# Side-chain replacements in a nanobody against a Janibacter STAS domain protein

The target, a STAS domain-containing protein from Janibacter (possibly just one domain of it): MTALTPVGGVGATRVRVHVPFDLRHSADLRQGFVTAIREGSELLVDISDSTVVDQVGFATLVGAHARAARAGRRLRFTGADERTTRLLRRAGLVRLLEDAPAPSRLRPSLAV

The starting nanobody: QVQLQESGGGLVQPGGSLRLSCAASGFTSDNAVMSWVRQAPGEGREWVSAILVSNGITYYADSVKGRFTIARDNVKNTLYLLMDSLKSDDTAVYYCARLDFSRGSGDFSVIWGQGTQVTVSS

Backbone model:
């Protein structure tokens, strides 16, 4: 039983996440990403059935992107719910999302 | 009021070392991630390293693994980034950030410091 499964698509490598990004699932998520990234393709990670629950889940998500970058692979997330999208935007990581806007010339707003 | 203040940046030769500090005040929870993020001129932000506040588990971008060490002093409430074997492409503004996750409500907050400049040049 794996946390990630392939999703077919013409010319693209895509996986779907079946568990939340949290402490409980972090080991399974990490192993799933290790396997998916070793296939040597650009990776689109569908998180439409998932969400970032806690700080361990957040670190696991960011760590997966960092691992892909070392392998020379681009990893992006699609299907993020509104909460996860706001989290990544406020953390300055909107580029992890598919179809992220062009880089801002100014920092994202730092509301207090 | 919650605040983050970075310090310790400067000019250093390739192969050199620096220690960045991020003083934190006003925090009441350990359900958080603290991180370092850098931005080189003309580039987007690059995540560098993170530490889980509750248990000290650390994470590193592969580009800095083995050269950089993230650490936290719980008594001083200060986050550090120890940078060894610096290269010219480590030149950037380094930001400290803290993500807090609320227990029970699922809410989160994100706070950034103002950044400290690191320049690696011969």
């Amino acid at each position: 039983m794996t946390a990630l499964t392939p999703v077919g698509g013409v010319g693209a490598t895509r996986v779907r996440v079946h568990v939340p990004f949290d402490l409980r699932h972090s080991a399974d998520l990490r192993q799933g990403f290790v396997t998916a990234i070793r296939e040597g393709s650009e990776l689109l990670v569908d998180i439409s059935d998932s969400t970032v629950v806690d700080q361990v889940g957040f670190a696991t998500l960011v760590g997966a992107h960092a691992r892909a970058a070392r392998a020379g692979r681009r990893l992006r997330f699609t299907g993020a719910d509104e909460r996860t999208t706001r989290l990544l935007r406020r953390a300055g990581l909107v580029r992890l999302l598919e179809d992220a806007p062009a880089p801002s010339r100014l920092r994202p707003s730092l509301a207090v | 009021q919650v605040q983050l203040q970075e310090s310790g940046g400067g000019l250093v030769q390739p192969g050199g070392s620096l220690r960045l500090s991020c003083a934190a005040s006003g925090f009441t929870s350990d359900n958080a991630v603290m991180s370092w993020v850098r931005q080189a001129p003309g580039e987007g932000r690059e995540w560098v390293s993170a530490i889980l506040v509750s248990n000290g588990i650390t994470y590193y971008a592969d580009s800095v693994k083995g050269r950089f060490t993230i650490a936290r002093d719980n008594v001083k409430n200060t986050l550090y980034l120890l940078m060894d074997s610096l290269k010219s492409d480590d030149t950037a503004v380094y930001y400290c950030a803290r993500l807090d996750f609320s227990r029970g409500s699922g809410d989160f907050s994100v706070i950034w410091g103002q950044g400290t400049q690191v320049t690696v040049s011969s």

Residues are numbered sequentially along each chain, without an antibody numbering scheme. All structures and binding outcomes here are computational estimates, and none has been measured.

The site is mostly helical. One stretch of the target presents Gln55, Phe58, Ala59 and Val62, and another presents Leu87 and Ala91 among the positively charged Arg83, Arg86 and Arg90. The nanobody meets the first with its CDR1 and CDR2 loops, spans both with CDR3, and adds framework residues Trp47 and Trp112.

Each round modifies the reference, the best design so far, and is compared with it.

## Round 1: L52Y

Binder Leu52, in CDR2, rests against target Gln55 and Ala59. With tyrosine there, the design ranks lower. No reliable pose emerges, but the ring may be too bulky to sit so near the helix.

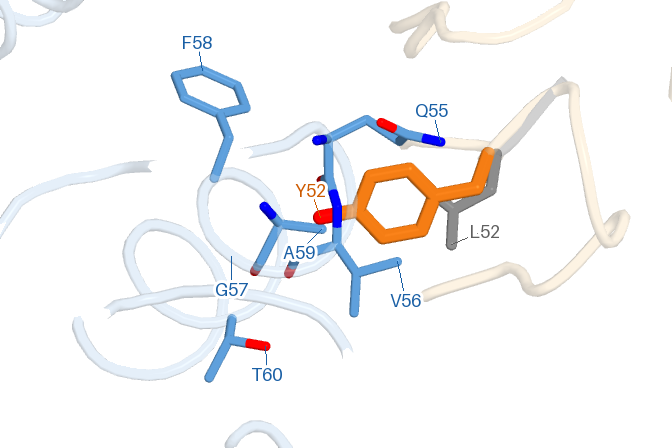
L52Y overlaid on the reference pose, with the old side chain gray, the new one orange and target residues, including Gln55 and Ala59, blue. Dashes in these pictures mark polar contacts in a single prediction; the text goes by what most predictions agree on, which may be fewer bonds.

## Round 2: V33Q/F101L

Binder Val33 and Phe101 both touch target Gln55 and Phe58, and Phe101 also reaches target Val53, Asp54 and Leu87. Replacing the pair is predicted to diminish binding. The pose is uncertain; added polarity or the missing ring could disturb packing around Phe58.

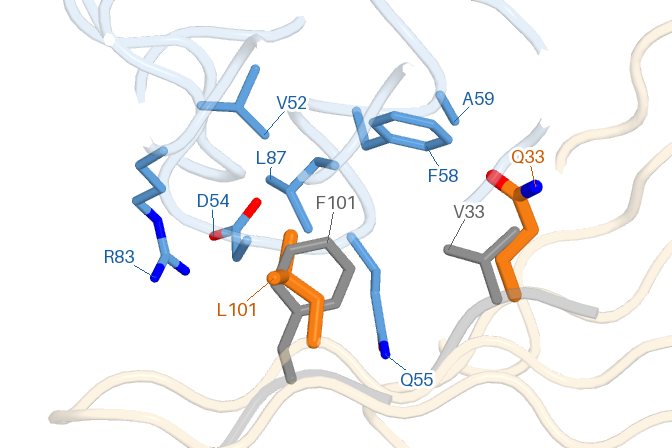
V33Q/F101L among target residues including Gln55, Phe58 and Leu87.

## Round 3: L52D/S54N

Binder Leu52, against target Gln55 and Ala59, now changes along with Ser54, which grazes Gln55. The result is a predicted loss, without a dependable pose. Burying a charge where leucine sat would be costly, though the asparagine may also contribute.

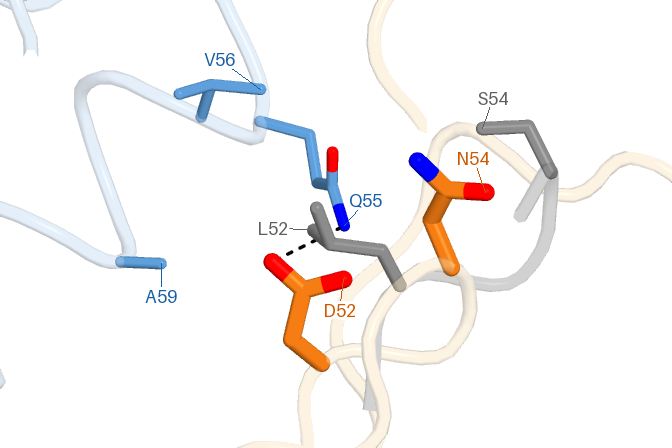
L52D/S54N beside target Gln55, Val56 and Ala59.

## Round 4: L99I/S105D

In CDR3, Leu99 lies against target Phe58 and Leu87, while Ser105 makes no lasting contact. This variant ranks higher and becomes the reference.

Ile99 keeps the same partners, Asp105 finds none, and the backbone of binder Val53 gains a hydrogen bond to target Gln55. Isoleucine's branching may fit better, or the negative charge may suit an arginine-rich site, but neither replacement can be credited alone.

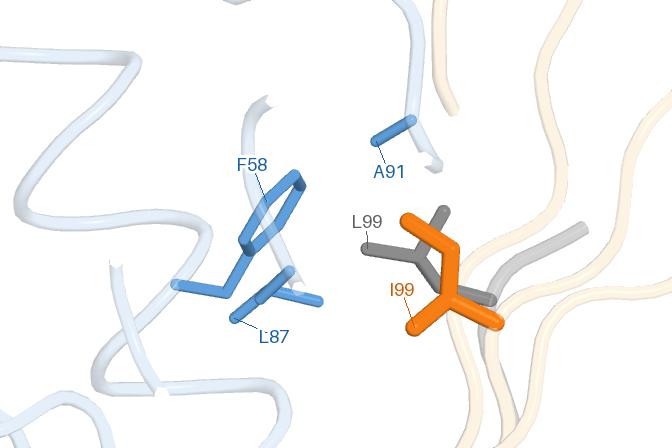
L99I with target Phe58, Leu87 and Ala91.

## Round 5: F108Q

Binder Phe108 nestles among target Arg83, Arg86, Leu87 and Arg90. Predicted affinity is lower with glutamine. Gln108 holds no stable contact, the pose moves, and binder Gly106 loses its backbone hydrogen bond to Arg83. The ring probably supplies a broad nonpolar surface for the leucine and the arginine stems.

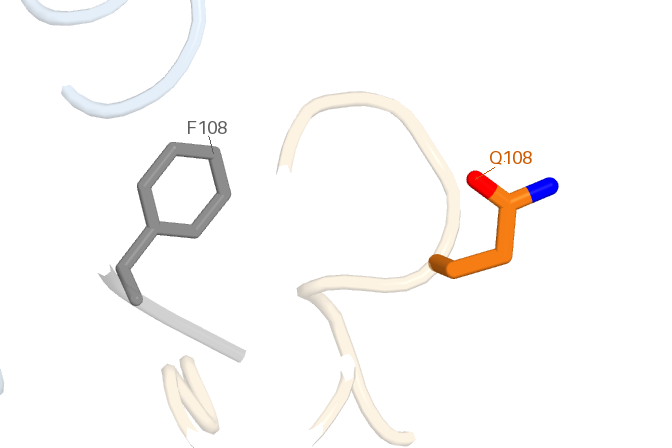
F108Q, with the reference binder superimposed on the variant's pose.

## Round 6: S102G

Ser102, in CDR3, has no consistent target partner. Glycine leaves the ranking essentially unchanged and is not kept. It makes no steady contact either, which may explain the indifference.

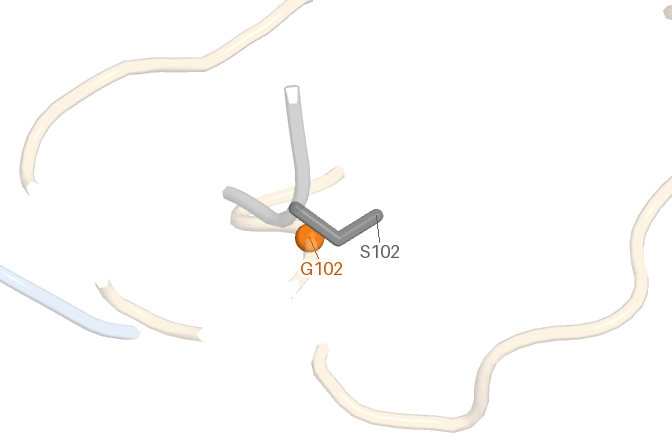
The S102G replacement in close-up.

## Round 7: L52V/R103K

Binder Leu52 contacts target Gln55 and Ala59, whereas binder Arg103 has no regular partner. Predicted affinity is about the same after both replacements, so the reference stays.

Val52 only brushes target Gln55, Val56 and Ala59. The pose shifts, rearranging hydrogen bonds around Gln55 and separating binder Ile99 from target Leu87. Alongside the tyrosine and aspartate variants, this suggests that position 52 prefers a modest aliphatic side chain.

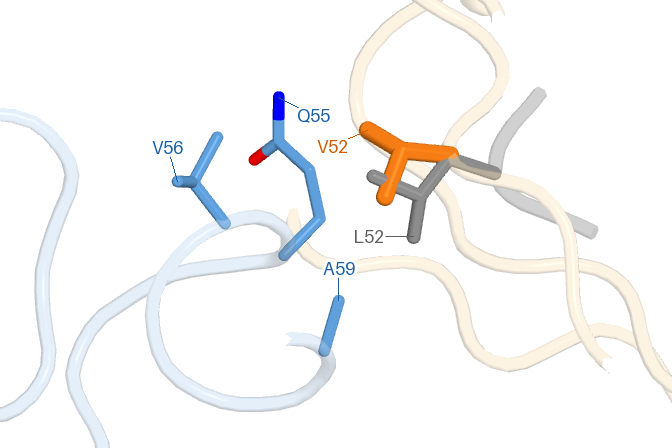
L52V next to target Gln55, Val56 and Ala59.

## Round 8: S109N

Binder Ser109 lacks a persistent contact with the target. The asparagine variant ranks about level with the reference and is set aside. Asn109 is similarly unengaged.

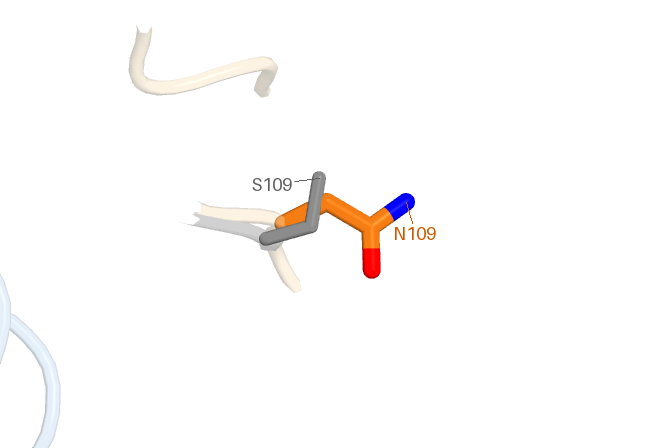
A close view of S109N.

## Round 9: F108E

Glutamate replaces binder Phe108 amid target Arg83, Arg86, Leu87 and Arg90. This is expected to reduce affinity, and the complex cannot be modelled with confidence. Complementary charge apparently cannot substitute for the ring's packing.

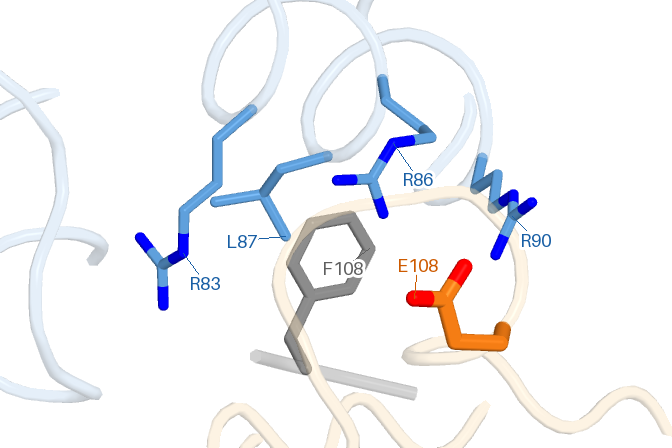
F108E laid onto the reference pose, with target Arg83, Arg86, Leu87 and Arg90.

## Round 10: V33A/F108S

Both binder side chains shrink: Val33, against target Gln55 and Phe58, and Phe108, against target Leu87 and the surrounding arginines. A large predicted loss follows. No trustworthy pose is available, but stripping packing from both helical stretches at once is a plausible cause.

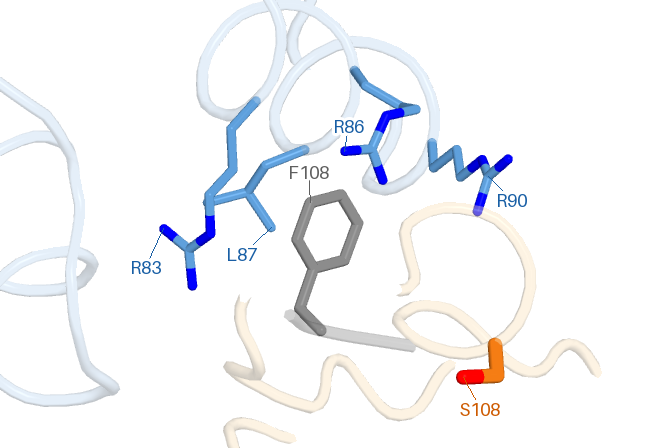
F108S placed on the reference pose near target Arg83, Arg86, Leu87 and Arg90.

## Round 11: S54H/I99R

In the reference, binder Ser54 hydrogen-bonds to target Gln55, and binder Ile99 touches target Phe58 and Leu87. The variant ranks far lower, and its placement is unresolved. Arginine probably fits poorly in that hydrophobic patch, and histidine may also disrupt the bonds to Gln55.

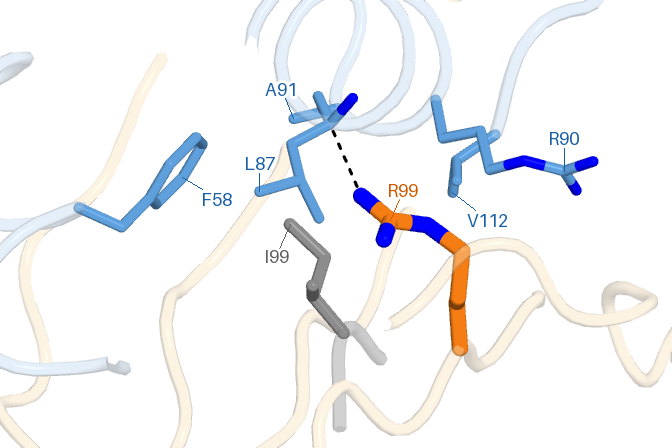
I99R among target residues including Phe58, Leu87 and Ala91.

## Round 12: N31D

Asn31, in CDR1, hydrogen-bonds to the backbone of target Gln55. Aspartate makes little difference to predicted binding and is not adopted. Asp31 retains that contact and adds a bond to the Gln55 side chain, while binder Trp112 settles against target Arg90. Extra contacts need not improve a design.

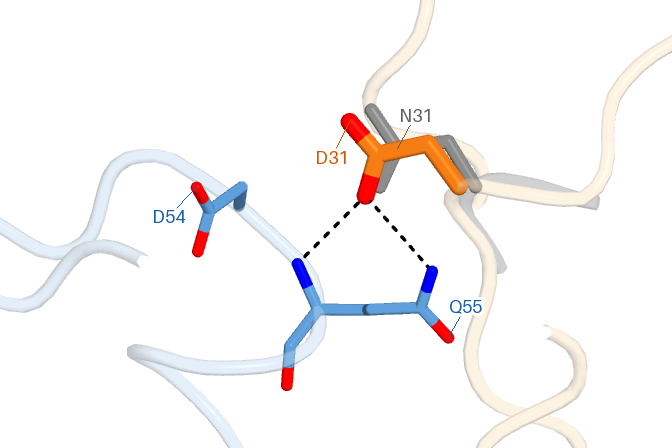
N31D beside target Asp54 and Gln55.

## Round 13: D107K/F108I

Binder Asp107 forms salt bridges with target Arg83 and Arg86, and neighboring Phe108 lies against these and target Leu87 and Arg90. Together, the replacements are predicted to diminish binding.

In a shifted pose, Lys107 has no stable partner and Ile108 reaches only Arg83 and Leu87. Charge repulsion and reduced packing are both plausible causes.

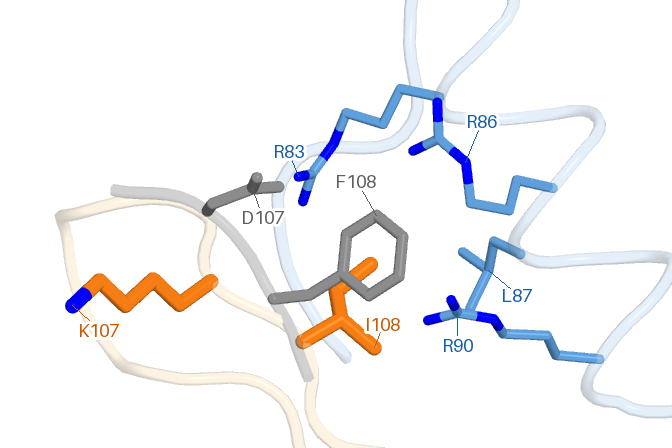
D107K/F108I with target Arg83, Arg86, Leu87 and Arg90.

## Round 14: D107Q/V110S

Binder Asp107, paired with target Arg83 and Arg86, changes alongside Val110, which leans on target Arg90. Predicted affinity is much lower. Without a credible pose, the cause could be the missing charge, the missing nonpolar surface or both.

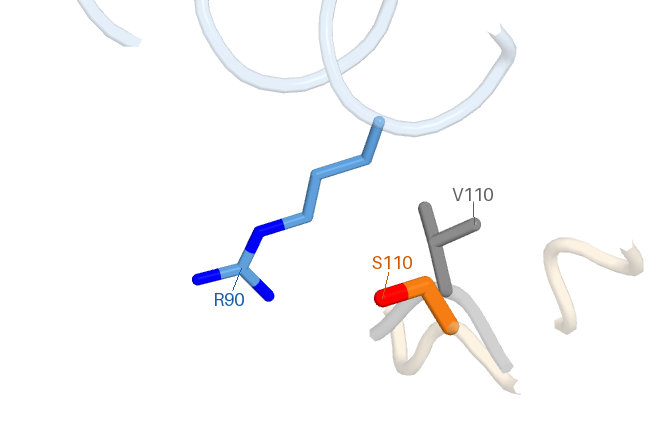
V110S near target Arg90.

## Round 15: D30Y

Asp30, in CDR1, hydrogen-bonds through its backbone to target Gln55. Tyrosine is predicted to boost binding greatly, making this the new reference.

Tyr30 itself only skims Gln55. Binder Asn31 trades its bond to the Gln55 backbone for a side-chain bond and packing, while binder Val53 and Ser54 each lose a hydrogen bond to that residue. These contacts do not readily explain so large a change.

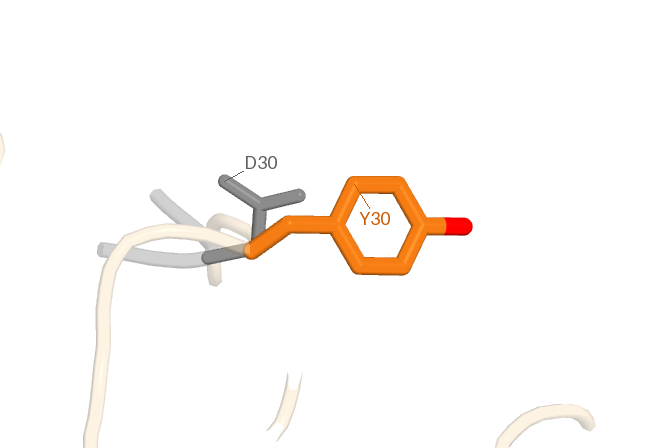
D30Y seen up close.

## Round 16: N31R/S109N

Binder Asn31 now touches and hydrogen-bonds to target Gln55, while binder Ser109 remains without a steady partner. The pair brings a predicted gain and is carried forward.

Arg31 lies against Gln55, and Asn109 lightly touches target Arg90. Elsewhere, the backbone of binder Gly44 bonds to target Arg95, and binder Trp47 and Tyr59 reach target His65 and Val62, respectively. The neutral result for S109N alone points toward Arg31, but it comes from an earlier reference, so the credit is uncertain.

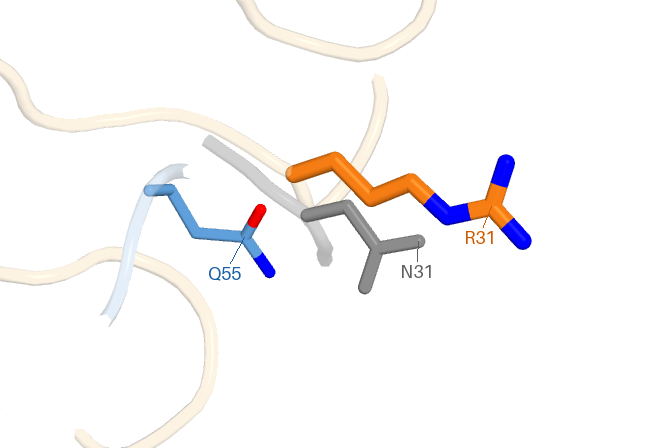
N31R with target Gln55.

## The resulting design

The best design carries D30Y/N31R/L99I/S105D/S109N, ranks far higher than the start and has a confidently predicted interface.

Its sequence: QVQLQESGGGLVQPGGSLRLSCAASGFTSYRAVMSWVRQAPGEGREWVSAILVSNGITYYADSVKGRFTIARDNVKNTLYLLMDSLKSDDTAVYYCARIDFSRGDGDFNVIWGQGTQVTVSS

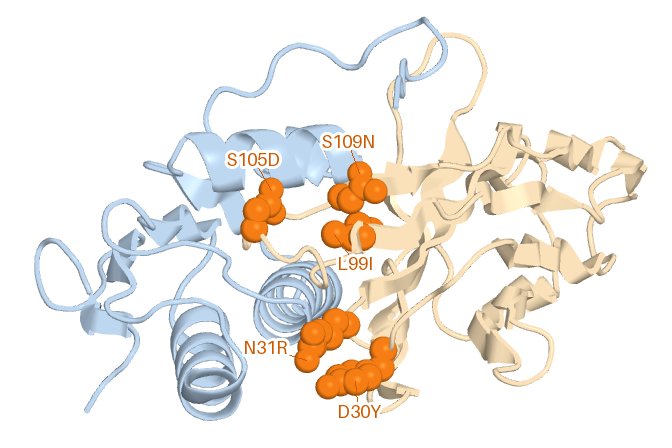
The whole final complex, with the target pale blue, the binder pale orange and side chains that differ from the start as orange spheres.

## What this target wants from a binder

The predictions favor nonpolar cover around target Phe58, Ala59 and Leu87, supplied by binder Val33, Ile99, aromatic Phe101 and a modest aliphatic residue at position 52. Along the target's arginine-rich helix, they favor aromatic Phe108, acidic Asp107 and nonpolar Val110 on the binder. Evidence is most direct for positions 52 and 108, since the others change only in pairs. Framework Trp47 and Trp112 and CDR2 Tyr59 extend the modelled interface but are untested.

Near target Gln55, the predictions favor tyrosine at binder position 30, with arginine at 31 when accompanied by Asn109 in CDR3. Binder positions 102, 103 and 109 appear tolerant of the mild replacements tried. The designs to avoid are those that put polar or charged side chains into the hydrophobic contacts, crowd position 52, or give up the ring at 108 or the negative charge beside it.